User: The target is a DUF488 domain-containing protein from Microbacterium: MIGIGYEGLSGDQLVASLKAEGIEVLVDVRLTPLSRKPGLSKRALSAALTAAGIRYVHDRRLGNPKENRSAYADAASEDGVAARARYRELISGGEGADAVRELAALAEEHAVAVLCFEADQTHCHREQVIAAVKEVVTSVLV

The starting nanobody is: QVQLQESGGGLVQAGGSLRLSCAASGNTRSLRIIGWYRQAPGKEREFVAAILGPDDTIYADSVKGRFTISRDNAKNTVYLQMNSLKPEDTAVYYCASVFKDYWGQGTQVTVSS

Co-folded model of the target and the binder:
Amino acid sequence: MIGIGYEGLSGDQLVASLKAEGIEVLVDVRLTPLSRKPGLSKRALSAALTAAGIRYVHDRRLGNPKENRSAYADAASEDGVAARARYRELISGGEGADAVRELAALAEEHAVAVLCFEADQTHCHREQVIAAVKEVVTSVLV
Amino acid sequence: QVQLQESGGGLVQAGGSLRLSCAASGNTRSLRIIGWYRQAPGKEREFVAAILGPDDTIYADSVKGRFTISRDNAKNTVYLQMNSLKPEDTAVYYCASVFKDYWGQGTQVTVSS
Repeated sequence: MIGIGYEGLSGDQLVASLKAEGIEVLVDVRLTPLSRKPGLSKRALSAALTAAGIRYVHDRRLGNPKENRSAYADAASEDGVAARARYRELISGGEGADAVRELAALAEEHAVAVLCFEADQTHCHREQVIAAVKEVVTSVLV
Repeated sequence: QVQLQESGGGLVQAGGSLRLSCAASGNTRSLRIIGWYRQAPGKEREFVAAILGPDDTIYADSVKGRFTISRDNAKNTVYLQMNSLKPEDTAVYYCASVFKDYWGQGTQVTVSS
């Protein structure tokens, strides 16, 4: 399972990258999948991926609230640490935890990529989504 | 349906090496994530290592640098190479597809001092 950001990519470049990686399912973790770039809104992206034989899934339960996003730019700041802690708690219970388990099950069967905007994964909540899926694997204790 | 079978366990002296194999049969296309787990007598089962993709592996801290997980897709087999074995590595080792709840029967590894 990999992360991918569309920052600096066209819709065609994104699809080409996913095909080159052999991705079968793209999971869009944007809270609101809107973009001013052609082909990167939910509807346009879904159509382009379907034409390329890639399944598109939008999972709003894994979205990062708008007010929580800007602090991700500086991971070492107090605000950056706090924002990451808020997001981690958000996906640790309820619908967020359900979404993580469903994503993990999907990744067991398919080549999955997790999509958000930022090219740098350390500036995006998708890094924490990927880490949470790995936690499910490592936390299987009897 | 999938079946997992471990092999390669045995008795080895401390500092020695073993290679465990996890052979998968049935519909193996759904087995992208395979892990190794171990259980010592009187202890809870614990995570050892997992392979999630060609370059995507995870190790427990206690085995990093000593154990290597690898996969041969042509043989539908996952390997655990265990080097520099210690007495505390003594356990029954299981391979598993955890999300599908498929578990092997286990293979005993005994490391003598």

How does it sit on the target?

Advisor: All structures and binding outcomes here are computed, not measured. Numbering is sequential along each chain.

The nanobody lies across two target helices. Its R32, I33 and CDR3 gather around target E108, with F99 also reaching V136 and V137 on the other helix. Binder D56 and K100 form salt bridges with target K134 and E109, respectively, while the framework meets the target's C-terminal stretch.

User: What does the binder mutation I33->N do?

Advisor: It is expected to hurt, so the starting design remains the baseline. In CDR1, I33 rests against target A107, E108 and V137. Asparagine yields no reliable pose, perhaps because a polar amide suits this largely nonpolar patch poorly.

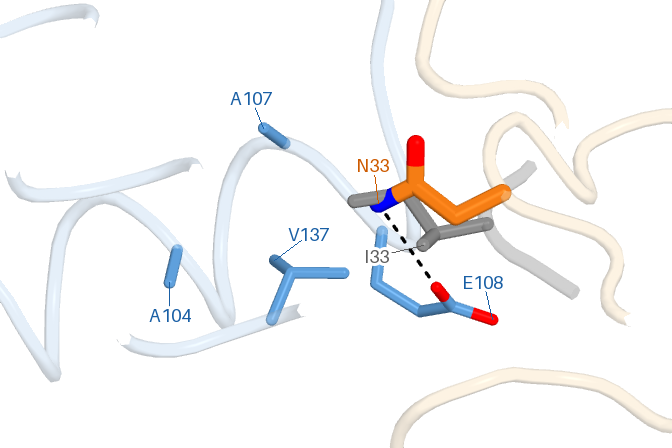
Binder I33->N, with the old side chain gray, the new one orange, and target A104, A107, E108 and V137 blue. Only one of the repeated predictions is pictured each time, with dashes for its possible hydrogen bonds; the text counts only contacts that most of the models share.

User: And K100->R in CDR3?

Advisor: The variant ties with the baseline and is set aside. Arginine keeps the salt bridge to target E109 and adds contact with E108, including a backbone hydrogen bond. Either positive side chain seems adequate.

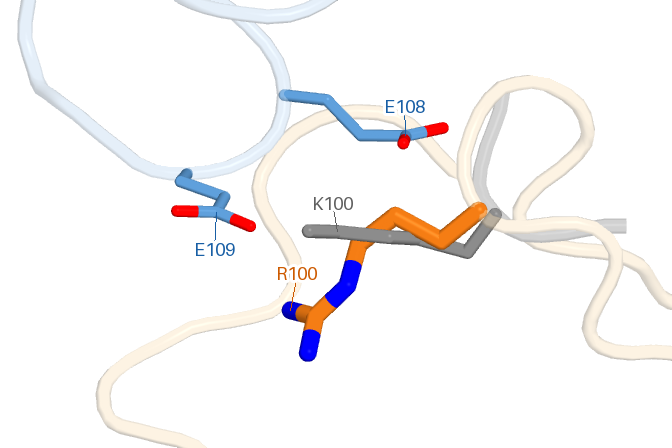
Binder K100->R beside target E108 and E109.

User: What about P54->F in CDR2?

Advisor: It outperforms in silico and becomes the baseline. Proline has no lasting contact, whereas phenylalanine settles against target M1, I2, I23 and A111. The ring probably helps by covering a hydrophobic patch that proline cannot reach.

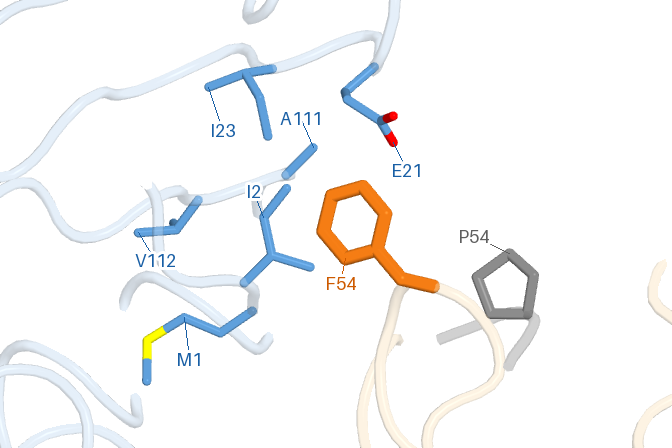
Binder P54->F with target M1, I2, I23 and A111.

User: How does T28->I fare?

Advisor: The prediction is essentially unchanged, so T28 stays. Neither side chain at this CDR1 position steadily touches the target. Binder F99 and K100 gain contacts elsewhere, without evident benefit.

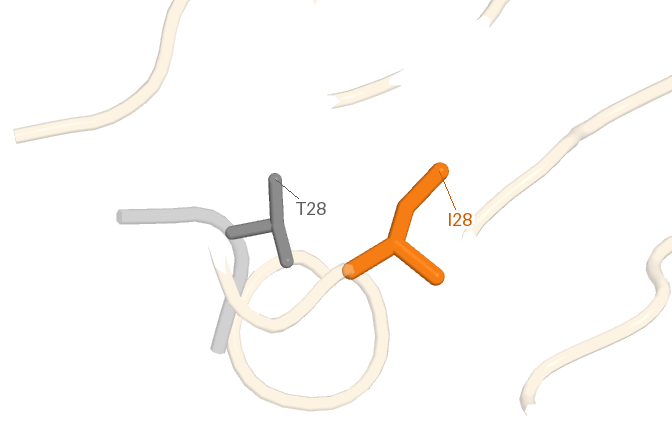
Binder T28->I, with no target residue near enough to draw.

User: Suppose S30->G and D56->E come together?

Advisor: The pair is expected to help, and both enter the baseline. In CDR1, S30 leans on target E109, while glycine only grazes E108 and E109. In CDR2, the longer glutamate preserves the salt bridge to target K134. Binder L52, F99 and W103 gain contacts with target K134, A105 and V140, respectively. The interface may settle more closely, but neither mutation can be credited alone.

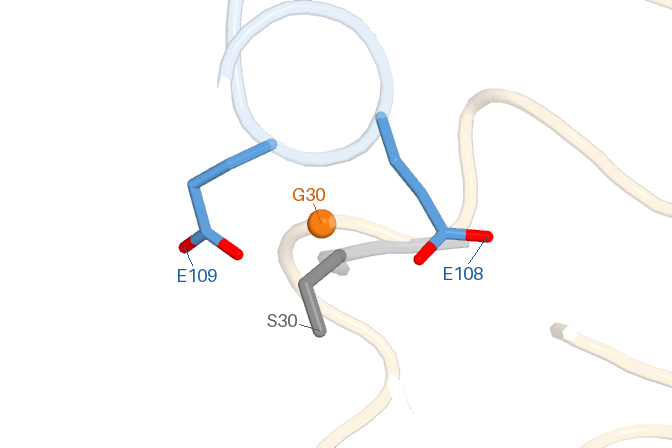
Binder S30->G near target E108 and E109.

User: What happens with R32->N?

Advisor: It comes out about level, and the baseline keeps R32. Asparagine gives up arginine's packing against target E109, H110 and A111, but retains hydrogen bonds to the E108 and H110 backbone and adds another to E108. These changes may offset each other.

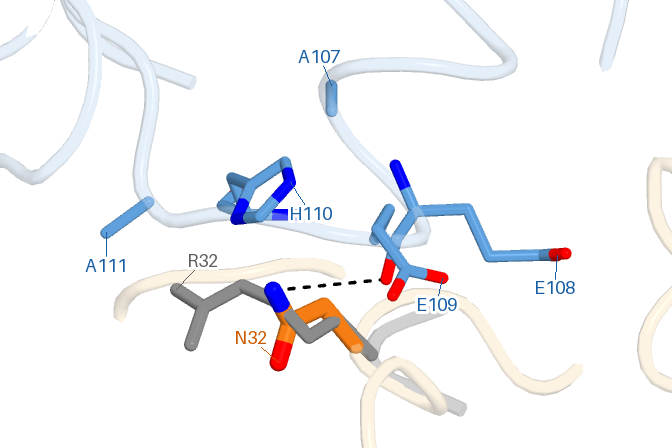
Binder R32->N alongside target A107 through A111.

User: And I58->F in CDR2?

Advisor: This variant underperforms badly in silico and is dropped. I58 touches target K134 and T138; phenylalanine keeps both and adds V137, while binder F99 loses target A105. The contacts do not explain so large a decline, though the ring may be too bulky.

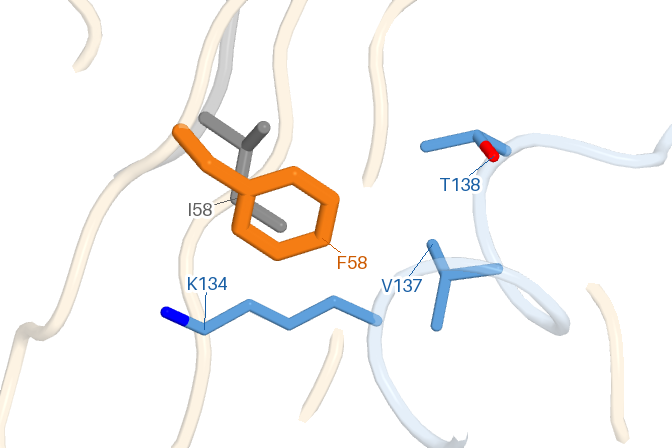
Binder I58->F with target K134, V137 and T138.

User: What about I33->R with L52->Y?

Advisor: Together they are expected to hurt severely, so neither is kept. In the baseline, I33 meets target A107, E108 and V137, and L52 in CDR2 meets target K134. The variant cannot be placed with confidence. Burying a charge at position 33 could be costly, but tyrosine may contribute too.

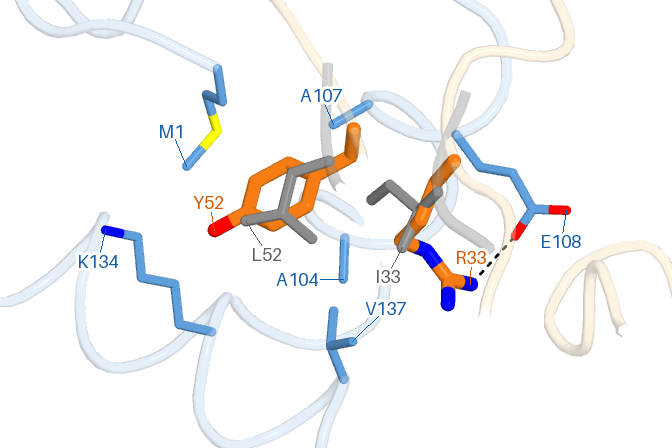
Binder I33->R and L52->Y among target A107, E108, K134 and V137.

User: How do R29->S, R32->N and L52->F do together?

Advisor: They outperform the baseline in silico, and all three carry forward. Position 29 in CDR1 has no stable contact before or after. N32 trades much of arginine's packing for hydrogen bonds along the target backbone at E108, E109 and H110. F52 keeps leucine's contact with target K134 and reaches V137, while binder V98 and F99 gain backbone hydrogen bonds to target E108. Since R32->N alone is neutral, added hydrophobic cover from F52 is a plausible cause, though no variant isolates it.

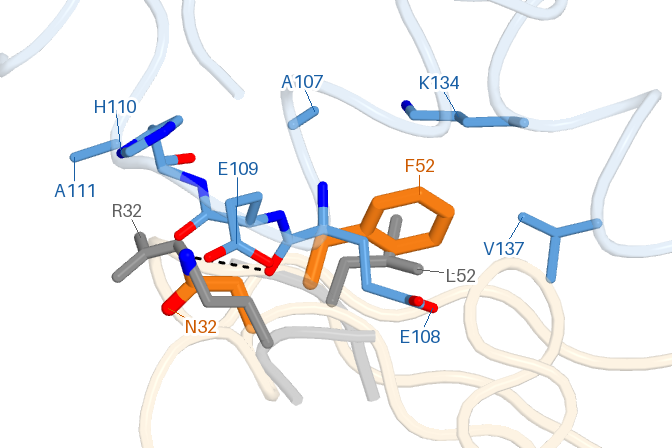
Binder R32->N and L52->F with target E108, E109, H110, K134 and V137.

User: What does S97->A do in CDR3?

Advisor: Alanine is expected to help and joins the baseline. Serine hydrogen-bonds to target E108, which alanine merely brushes, so the contacts alone do not explain the gain. Possibly the hydroxyl is not worth burying when the neighboring binder backbone already bonds to that glutamate.

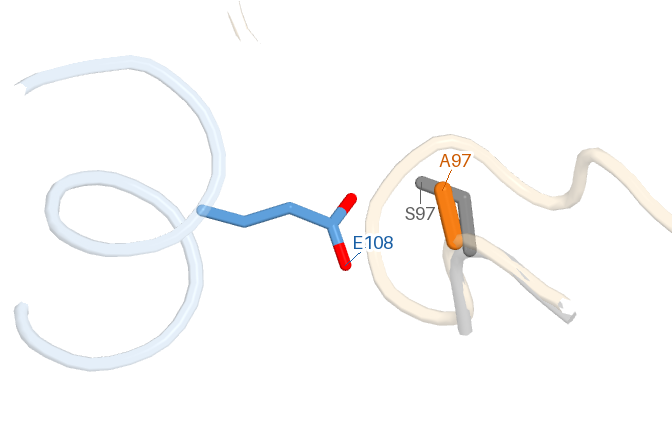
Binder S97->A next to target E108.

User: And F99->Y?

Advisor: It underperforms by a wide margin in silico, so F99 stays. Phenylalanine lies between the target helices, against A104, A105, E108, V136 and V137. Tyrosine keeps most of this but loses target V137. Its hydroxyl probably fits this mostly hydrophobic groove poorly and shifts the ring.

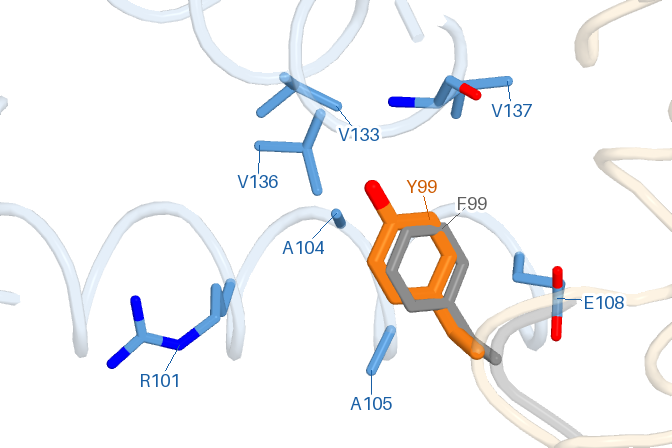
Binder F99->Y amid target A104, A105, E108, V136 and V137.

User: What if I33->Y, E56->K and A97->Y are combined?

Advisor: The combination is expected to hurt greatly and is discarded. No dependable pose emerges. Large rings replace I33, beside target A107 and E108, and A97, at the edge of that same glutamate, while lysine reverses the charge paired with target K134. Crowding and repulsion are both plausible, but cannot be separated.

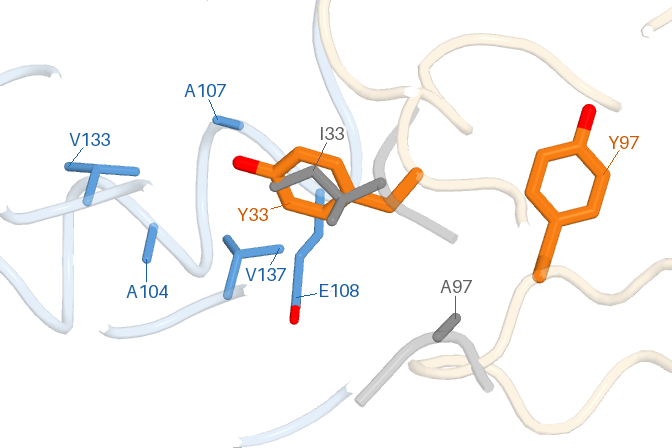
Binder I33->Y and A97->Y with target A104, A107, E108 and V137.

User: How about N32->E with F99->W?

Advisor: In silico, this variant underperforms heavily, leaving the baseline intact. E32 keeps the backbone-to-backbone bond with target E108, but loses asparagine's other hydrogen bonds and approaches the negative charge of target E24. W99 reaches target R101 while losing V137, as tyrosine does. Either mutation could be responsible.

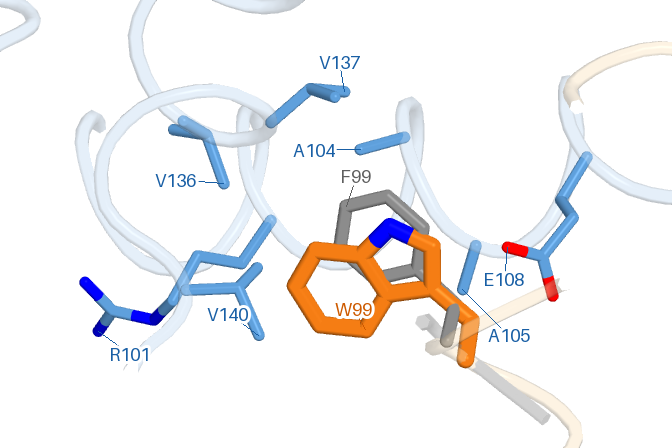
Binder F99->W with target R101, A104, E108, V136 and V137.

User: What does I33->P do?

Advisor: Proline is expected to hurt a great deal, so I33 remains. Isoleucine's fit against target A107 and E108 gives way to an uncertain pose. Proline is nonpolar, but it is shorter and constrains the backbone, suggesting that shape matters here as well as polarity.

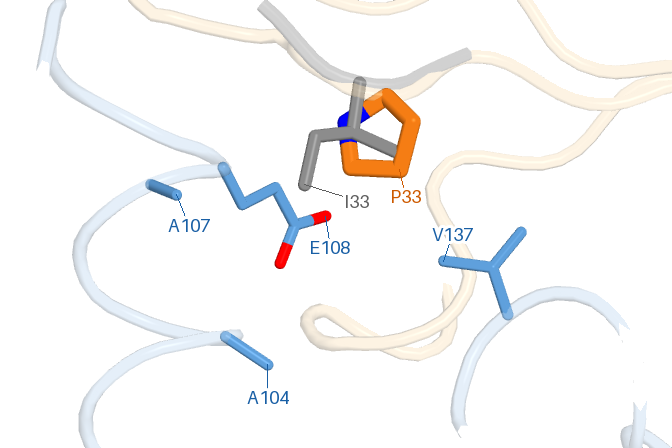
Binder I33->P near target A104, A107, E108 and V137.

User: And N32->D, F52->Y and I58->F together?

Advisor: They underperform sharply in silico, and none is adopted. In the baseline, N32 bonds to the target backbone while F52 and I58 cover target K134 and V137; the variant has no trustworthy pose. I58->F is already damaging alone in an earlier baseline. Aspartate's lack of a side-chain hydrogen-bond donor and tyrosine's added polarity may compound that.

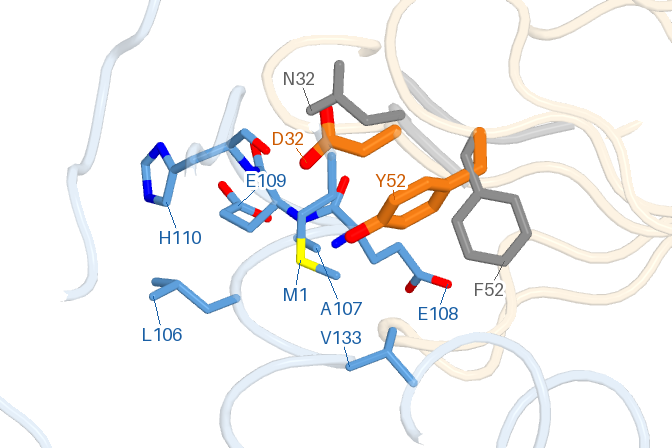
Binder F52->Y and N32->D, with the variant laid onto the baseline's pose, near target M1, E108, E109, H110 and V133.

User: Which design is best overall, and what does this target want?

Advisor: The best carries R29->S, S30->G, R32->N, L52->F, P54->F, D56->E and S97->A. It far outperforms the starting design in silico, with a confidently predicted interface.

Its sequence is: QVQLQESGGGLVQAGGSLRLSCAASGNTSGLNIIGWYRQAPGKEREFVAAIFGFDETIYADSVKGRFTISRDNAKNTVYLQMNSLKPEDTAVYYCAAVFKDYWGQGTQVTVSS

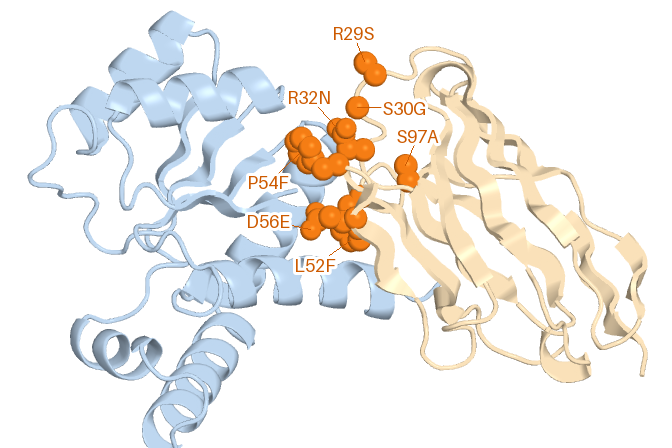
The final complex, with the target pale blue, the binder pale orange and side chains that differ from the start as orange spheres.

The predictions favor well-fitted hydrophobic side chains on the binder: I33 against target A107 and E108, F99 between the helices, F54 on the patch around target M1 and I23, and F52 and I58 over target K134 and V137.

Around these, they favor a hydrogen-bond donor at binder position 32 facing the target backbone, an acid at 56 for target K134, a positive side chain at 100 for target E109, and a small alanine at 97, with the CDR3 backbone bonding to target E108. Framework Y37, R45, F47 and W103 hold the target's C-terminal stretch.

They disfavor asparagine or proline at binder position 33, tyrosine at 99 and phenylalanine at 58. Acids at 32, lysine at 56, tyrosine at 52 and bulkier residues at 33, 97 or 99 also look risky, though that evidence comes only from combined mutations.